The target was a YCII-related domain-containing protein from Xylariales.

Target sequence: MAFRFRTVRRVLQPVSARAQPDTIRFTRNLAAKTQMASITTPPPGKFEWLVVVPDKPGTQQKRLEVRPLHFEGLKPLIESQQLKTGGAVLNDKPDSDDPSKFDWYGSTLVLVAESKEEVKALLQNDIYTKSGVWDVDNALILAAKYAFRYP

Starting binder sequence: MAKKRKLNKKEKKYVMRLIKLSVALGLPLQDILDILIKVLEGAGVSEDEIIKVLNVAKDYHKNNAGKLTPEEKAEIIKESKEATKDEAYI

Predicted complex (target, then binder):
């Protein structure tokens, strides 16, 4: 049985330290901690949860407008290592790097939590859900046991 | 005993950008205050300084919510997108 791995996304390097001191400080702390700490075993009583949450139809512009607030809400989770990875999910490979031209499906996250219910509560409390971007009721929330994690 | 941290000039500018964006996007006041509390508590800001920021947000919301032109909203949103363009998308 042939098993095909998807190409691992290149880790985005901080492009510039000039733009946002508060955001850069939090982001840099998280990156350093991830490289130093073991990320293969969650704390006792917790597990890693794979999330794929679709956007509601017609919300791409709102997603891009709300993103600064959404990212601020994520910083505490990133800093505490509760959010292990995350990113954009697209329906197809984009032809450009311009996010306004992406064919957005939604978001993916890997969250450390005790239960699916805790994960859903985190998604429901996010500004993307409150602003009508995320369709949490149709989110995929699955317990995941990752075999490896490439830098 | 408790840490009492004030915002510096750059942080005040950043917080004001969050307030302006929230109002331009039409968020209810309570949602704006909840976001600011999370951000400022996470940054270790003193309660006294947080209260000052919440009062600034209340005043800005009172004076501007529902009163911004489409052009003013667009400029606020554009400035926020530019200021965060290098951050990862999630």
């Amino acid at each position: 049985m042939a098993f095909r791995f998807r190409t691992v996304r290149r880790v985005l390097q901080p492009v510039s330290a000039r733009a946002q001191p508060d955001t850069i400080r939090f982001t840099r702390n998280l990156a350093a901690k991830t490289q130093m700490a073991s990320i293969t075993t969650p704390p006792p009583g917790k597990f890693e949860w794979l999330v794929v949450v679709p956007d509601k139809p017609g919300t791409q512009q709102k997603r891009l407008e709300v993103r600064p607030l959404h990212f601020e809400g994520l910083k505490p989770l990133i800093e505490s290592q509760q959010l292990k990875t995350g990113g954009a999910v697209l329906n197809d490979k984009p032809d450009s790097d311009d996010p306004s031209k992406f064919d957005w499906y939604g978001s993916t996250l890997v969250l450390v939590a005790e239960s699916k219910e805790e994960v859903k509560a985190l998604l429901q409390n996010d500004i993307y859900t409150k602003s009508g971007v995320w369709d949490v009721d149709n989110a995929l929330i699955l317990a995941a046991k990752y075999a490896f994690r490439y830098p | 005993m408790a840490k009492k941290r004030k915002l510096n000039k750059k942080e005040k500018k950043y917080v004001m950008r969050l307030i302006k964006l929230s109002v331009a996007l039409g968020l209810p006041l309570q949602d704006i205050l909840d976001i600011l509390i999370k951000v400022l508590e996470g940054a270790g800001v003193s309660e006294d300084e947080i209260i000052k920021v919440l009062n600034v947000a209340k005043d800005y919301h009172k004076n501007n919510a529902g009163k911004l032109t489409p052009e003013e909203k667009a400029e606020i949103i554009k400035e926020s997108k530019e200021a965060t363009k290098d951050e990862a998308y999630i």

All structures, and every gain, loss or lack of change in binding, were computed rather than measured.

## Step 1: A43I

Binder Ala43, in helix 2, had no stable contact with the target. Predicted binding was reduced by A43I, and the starting design remained the incumbent. The variant could not be placed reliably on the target, so its contacts offered no explanation.

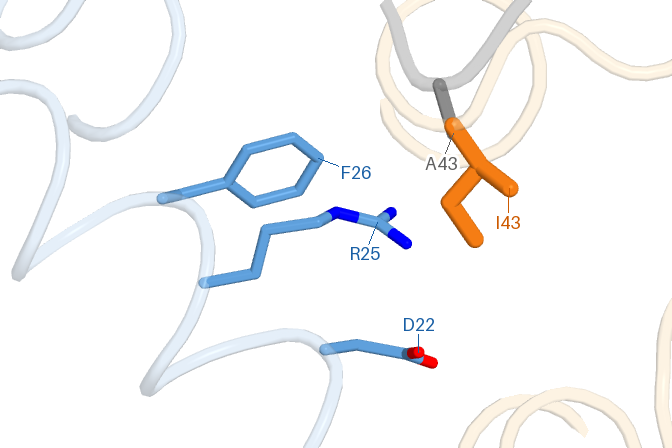
A43I overlaid on the earlier design's pose near target Asp22, Arg25 and Phe26, with the old side chain gray, the new one orange and target residues blue. Each close-up shows one of several predicted models, with close polar atoms joined by dashes; the description keeps to bonds found in a majority of the models.

## Step 2: Y89D

In the binder's C-terminal loop, Tyr89 lay against target Arg67, Pro99 and Trp104 and shared a backbone hydrogen bond with target Ala88. Y89D left predicted binding essentially unchanged and was not kept. Asp89 preserved that bond and formed salt bridges with target Arg63 and Arg67, while the pose shifted and binder Ala88 lost its backbone bond to Arg67. The new charge pairs may have offset the loss of the ring.

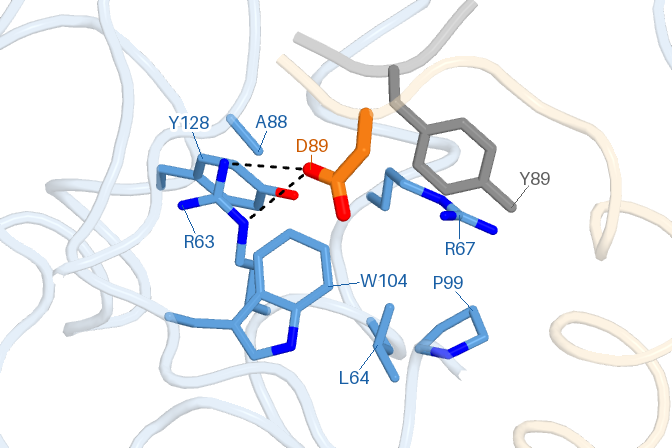
Y89D with target Arg63, Arg67, Ala88, Pro99 and Trp104.

## Step 3: Y14F

Y14F removed the hydroxyl from Tyr14 in binder helix 1, which both touched and hydrogen-bonded to target Glu72. The variant was predicted to bind about as well as the incumbent, which stayed. Phe14 still rested against Glu72, suggesting that the lost hydrogen bond had contributed little.

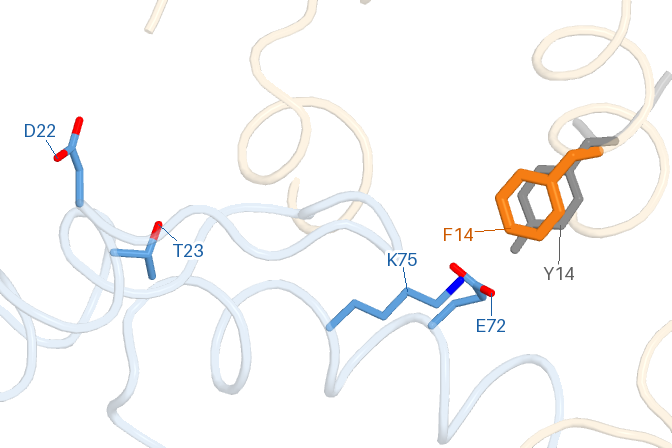
Y14F with target Glu72 and Lys75.

## Step 4: E11D

E11D shortened Glu11, a binder helix 1 residue without a lasting target contact. Predicted binding was unchanged, and the edit was dropped. Although the pose moved, Asp11 likewise found no partner.

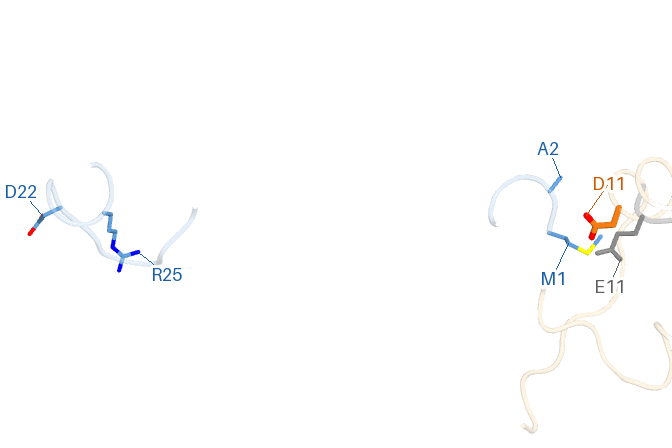
E11D with target Met1, Ala2, Asp22 and Arg25.

## Step 5: R5Q

Arg5, in the binder's N-terminal loop, did not engage the target consistently. R5Q made no appreciable difference to predicted binding and was set aside. Gln5 also stayed unengaged. In the shifted pose, binder Glu87 gained a salt bridge with target Lys75, without evident net benefit.

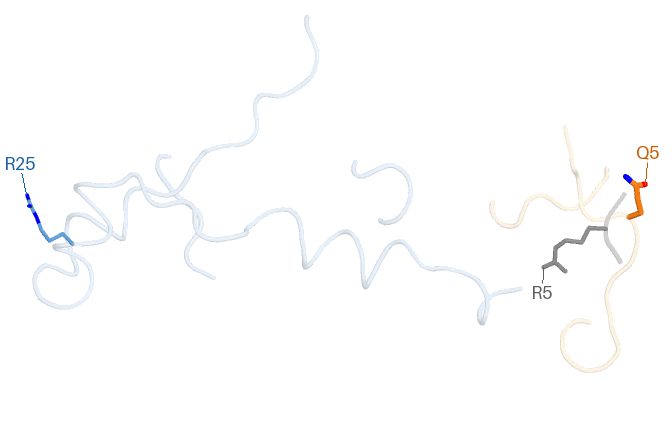
R5Q with target Arg25.

## Step 6: R17N

R17N replaced Arg17 of binder helix 1, which had no regular partner on the target. Predicted binding stayed level, and the incumbent stood. The pose shifted, but Asn17 made no persistent contact either, consistent with a position that mattered little.

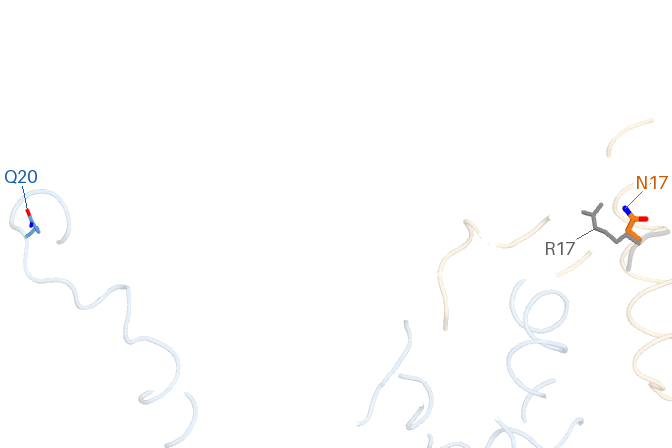
R17N with target Gln20.

## Step 7: E11N

E11N removed the charge of binder Glu11, which lacked a stable target contact. Predicted binding was again unchanged, and the edit was not retained. Asn11 remained unpaired in a shifted pose. Together with E11D, this suggested that neither length nor charge was critical here.

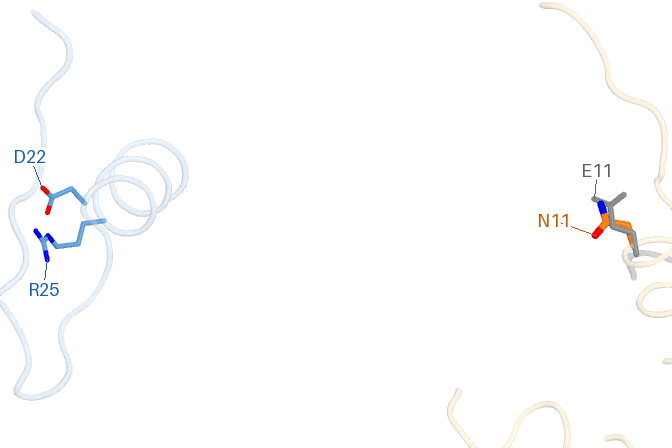
E11N with target Asp22 and Arg25.

## Step 8: I35L

Ile35, in binder helix 2, packed against target Ile127. With I35L, the design was predicted to bind far better and became the incumbent. Leu35 contacted target Leu69 instead, and target Lys130 now touched binder Asp31 and formed a salt bridge with binder Asp34. Leucine is the same size as isoleucine but branches farther from the backbone, which may have let helix 2 settle more favorably against the target.

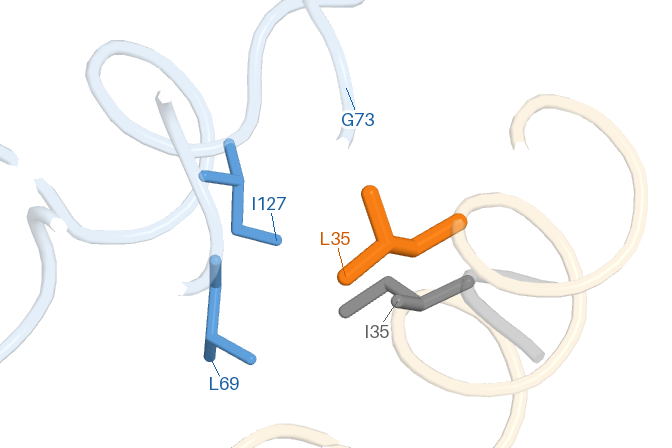
I35L with target Leu69, Gly73 and Ile127.

## Step 9: Y89E

Y89E replaced binder Tyr89, whose contacts were target Arg67, Pro99 and Trp104 and, backbone to backbone, target Ala88. The variant was predicted to bind worse and was discarded. Glu89 formed a salt bridge with Arg67 and touched Trp104, but the backbone pairing disappeared, as did the bond from the backbone of binder Ile90 to target His70. Aspartate had been tolerated, albeit before I35L, so the disturbed backbone bonds seemed a likelier cause than negative charge itself.

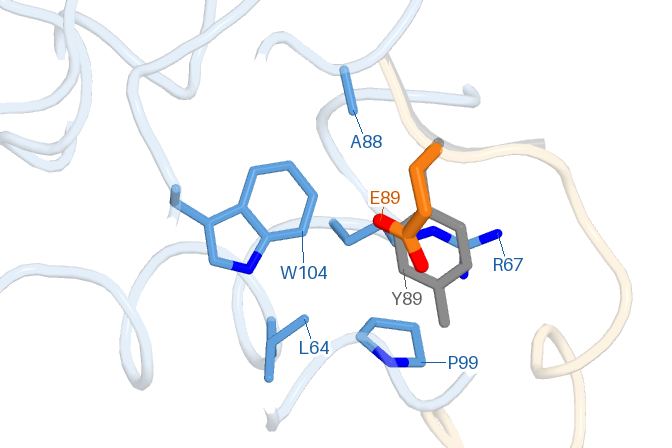
Y89E with target Arg67, Ala88, Pro99 and Trp104.

## Step 10: A88P

Binder Ala88, in the C-terminal loop, hydrogen-bonded through its backbone to target Arg67. A88P improved predicted binding and was carried forward alongside I35L. Pro88 kept the bond and added contact with target Phe71. Its ring probably supplied useful nonpolar surface and may also have stiffened the loop in a suitable shape.

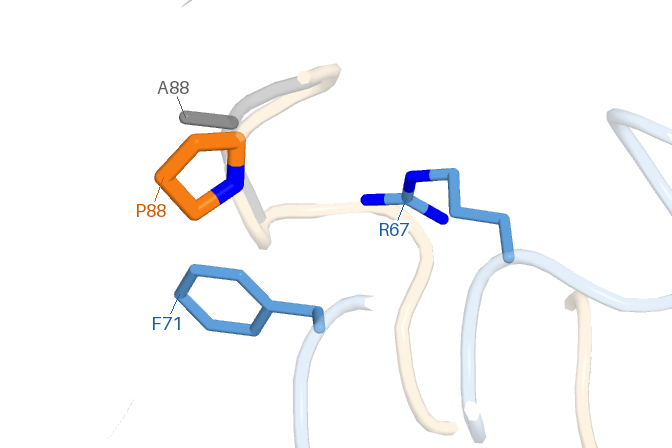
A88P with target Arg67 and Phe71.

## Step 11: I90N

The binder's terminal Ile90 nestled against target Phe71, Leu74, Gly86 and Gly87, with its backbone bonded to target Arg63 and His70. Predicted binding was greatly reduced by I90N, which was rejected. Asn90 hydrogen-bonded to His70 and the Gly87 backbone but no longer touched Phe71 or Gly86, and binder Tyr89 lost its backbone pairing with target Ala88. New polar bonds apparently could not replace the hydrophobic packing and backbone contacts.

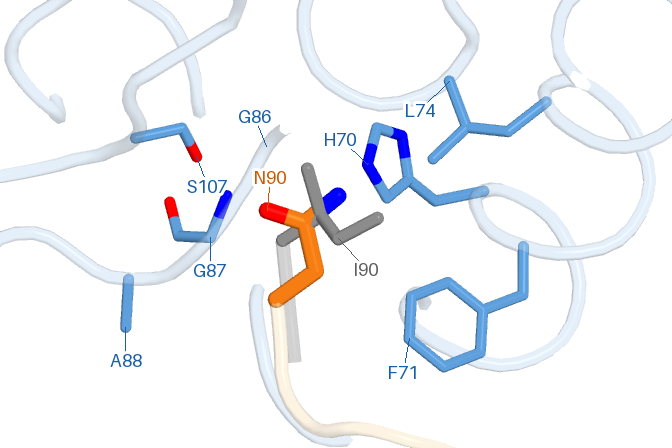
I90N with target His70, Phe71, Leu74, Gly86 and Gly87.

## Step 12: D34Q

D34Q neutralized Asp34 of binder helix 2, the salt-bridge partner of target Lys130. Predicted binding was unaffected, so the incumbent was retained. Gln34 hydrogen-bonded to the same lysine, which suggested that a neutral polar contact sufficed.

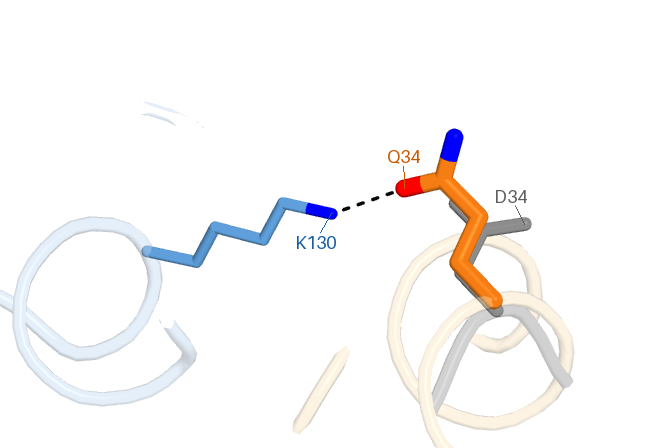
D34Q with target Lys130.

## Step 13: L27M

Leu27, in the loop following binder helix 1, leaned on target Ile127. L27M reduced predicted binding and was not adopted. Met27 still reached Ile127, but binder Asp31 lost contact with target Lys130. The longer, more flexible side chain may have seated this region less well.

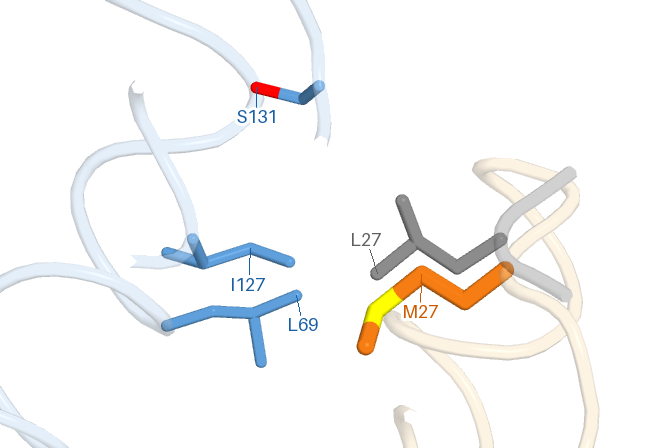
L27M with target Leu69, Ile127 and Ser131.

## Step 14: Y14K

Y14K put a positive charge in place of binder Tyr14, which lay against target Glu72 and hydrogen-bonded to it. Predicted binding was improved, and the edit joined I35L+A88P in the incumbent. Lys14 maintained the packing and formed a salt bridge with Glu72. Since phenylalanine had made no difference, the gain plausibly came from charge pairing, despite the nearby positive charge of target Lys75.

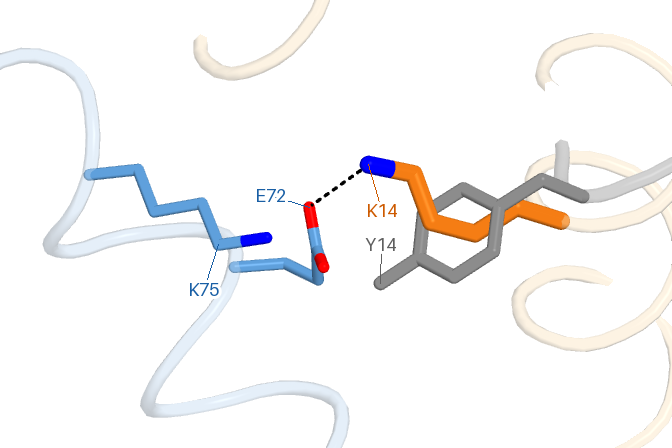
Y14K with target Glu72 and Lys75.

## Step 15: N63K

Binder Asn63, in helix 3, sat away from the target. The N63K variant was predicted to bind neither better nor worse and was left behind. Lys63 was also out of reach, which probably explained the neutral result.

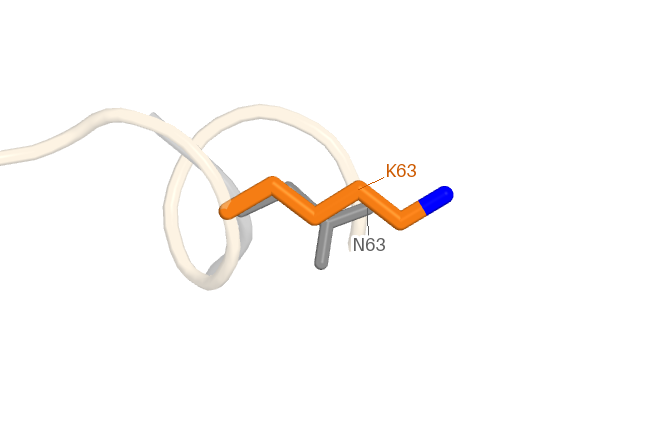
N63K, with no target residue near enough to be drawn.

## Step 16: D34E

D34E lengthened binder Asp34, which was paired with target Lys130. Predicted binding was unchanged, and aspartate was kept. Glu34 made the same salt bridge, so this contact appeared to tolerate extra length.

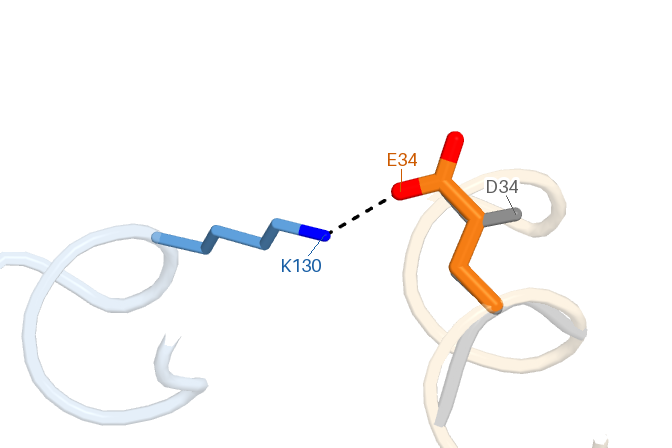
D34E with target Lys130.

## Final design and target preferences

The best design carried Y14K+I35L+A88P and was predicted to bind far better than the start, with a confidently modelled interface.

Final binder sequence: MAKKRKLNKKEKKKVMRLIKLSVALGLPLQDILDLLIKVLEGAGVSEDEIIKVLNVAKDYHKNNAGKLTPEEKAEIIKESKEATKDEPYI

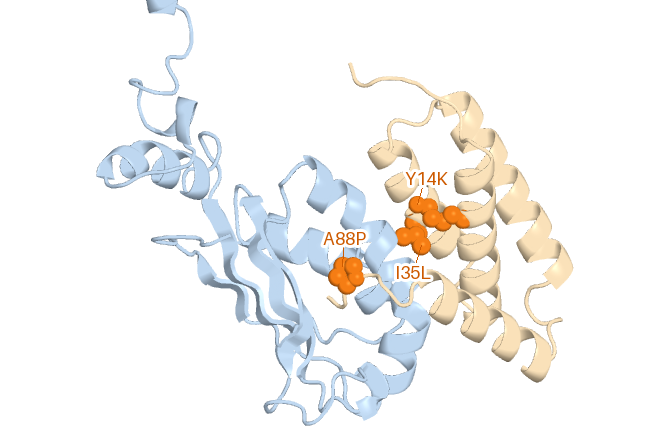
The final complex, with the target pale blue, the binder pale orange and side chains that differ from the start shown as orange spheres.

The predictions favored well-fitted nonpolar side chains against the target helix bearing Leu69 and against nearby target Ile127. Binder Leu18, Leu21 and Leu25 lined that helix, although they were not varied. Shape mattered: leucine was strongly preferred to isoleucine at binder position 35, and preferred to methionine at 27. Among polar contacts, lysine was favored at binder position 14, opposite target Glu72, whereas aspartate, glutamate and glutamine served equally at 34, opposite target Lys130.

In the binder's C-terminal loop, the predictions favored proline at 88 and hydrophobic isoleucine at 90, both against target Phe71. Between them, tyrosine or, in the starting design, aspartate preserved the backbone pairing with target Ala88. The edits tried at binder positions 5, 11, 17 and 63 offered no predicted gain. The models argued against isoleucine at 43, glutamate at 89 and especially asparagine at 90, the last two of which cost the loop backbone hydrogen bonds to the target.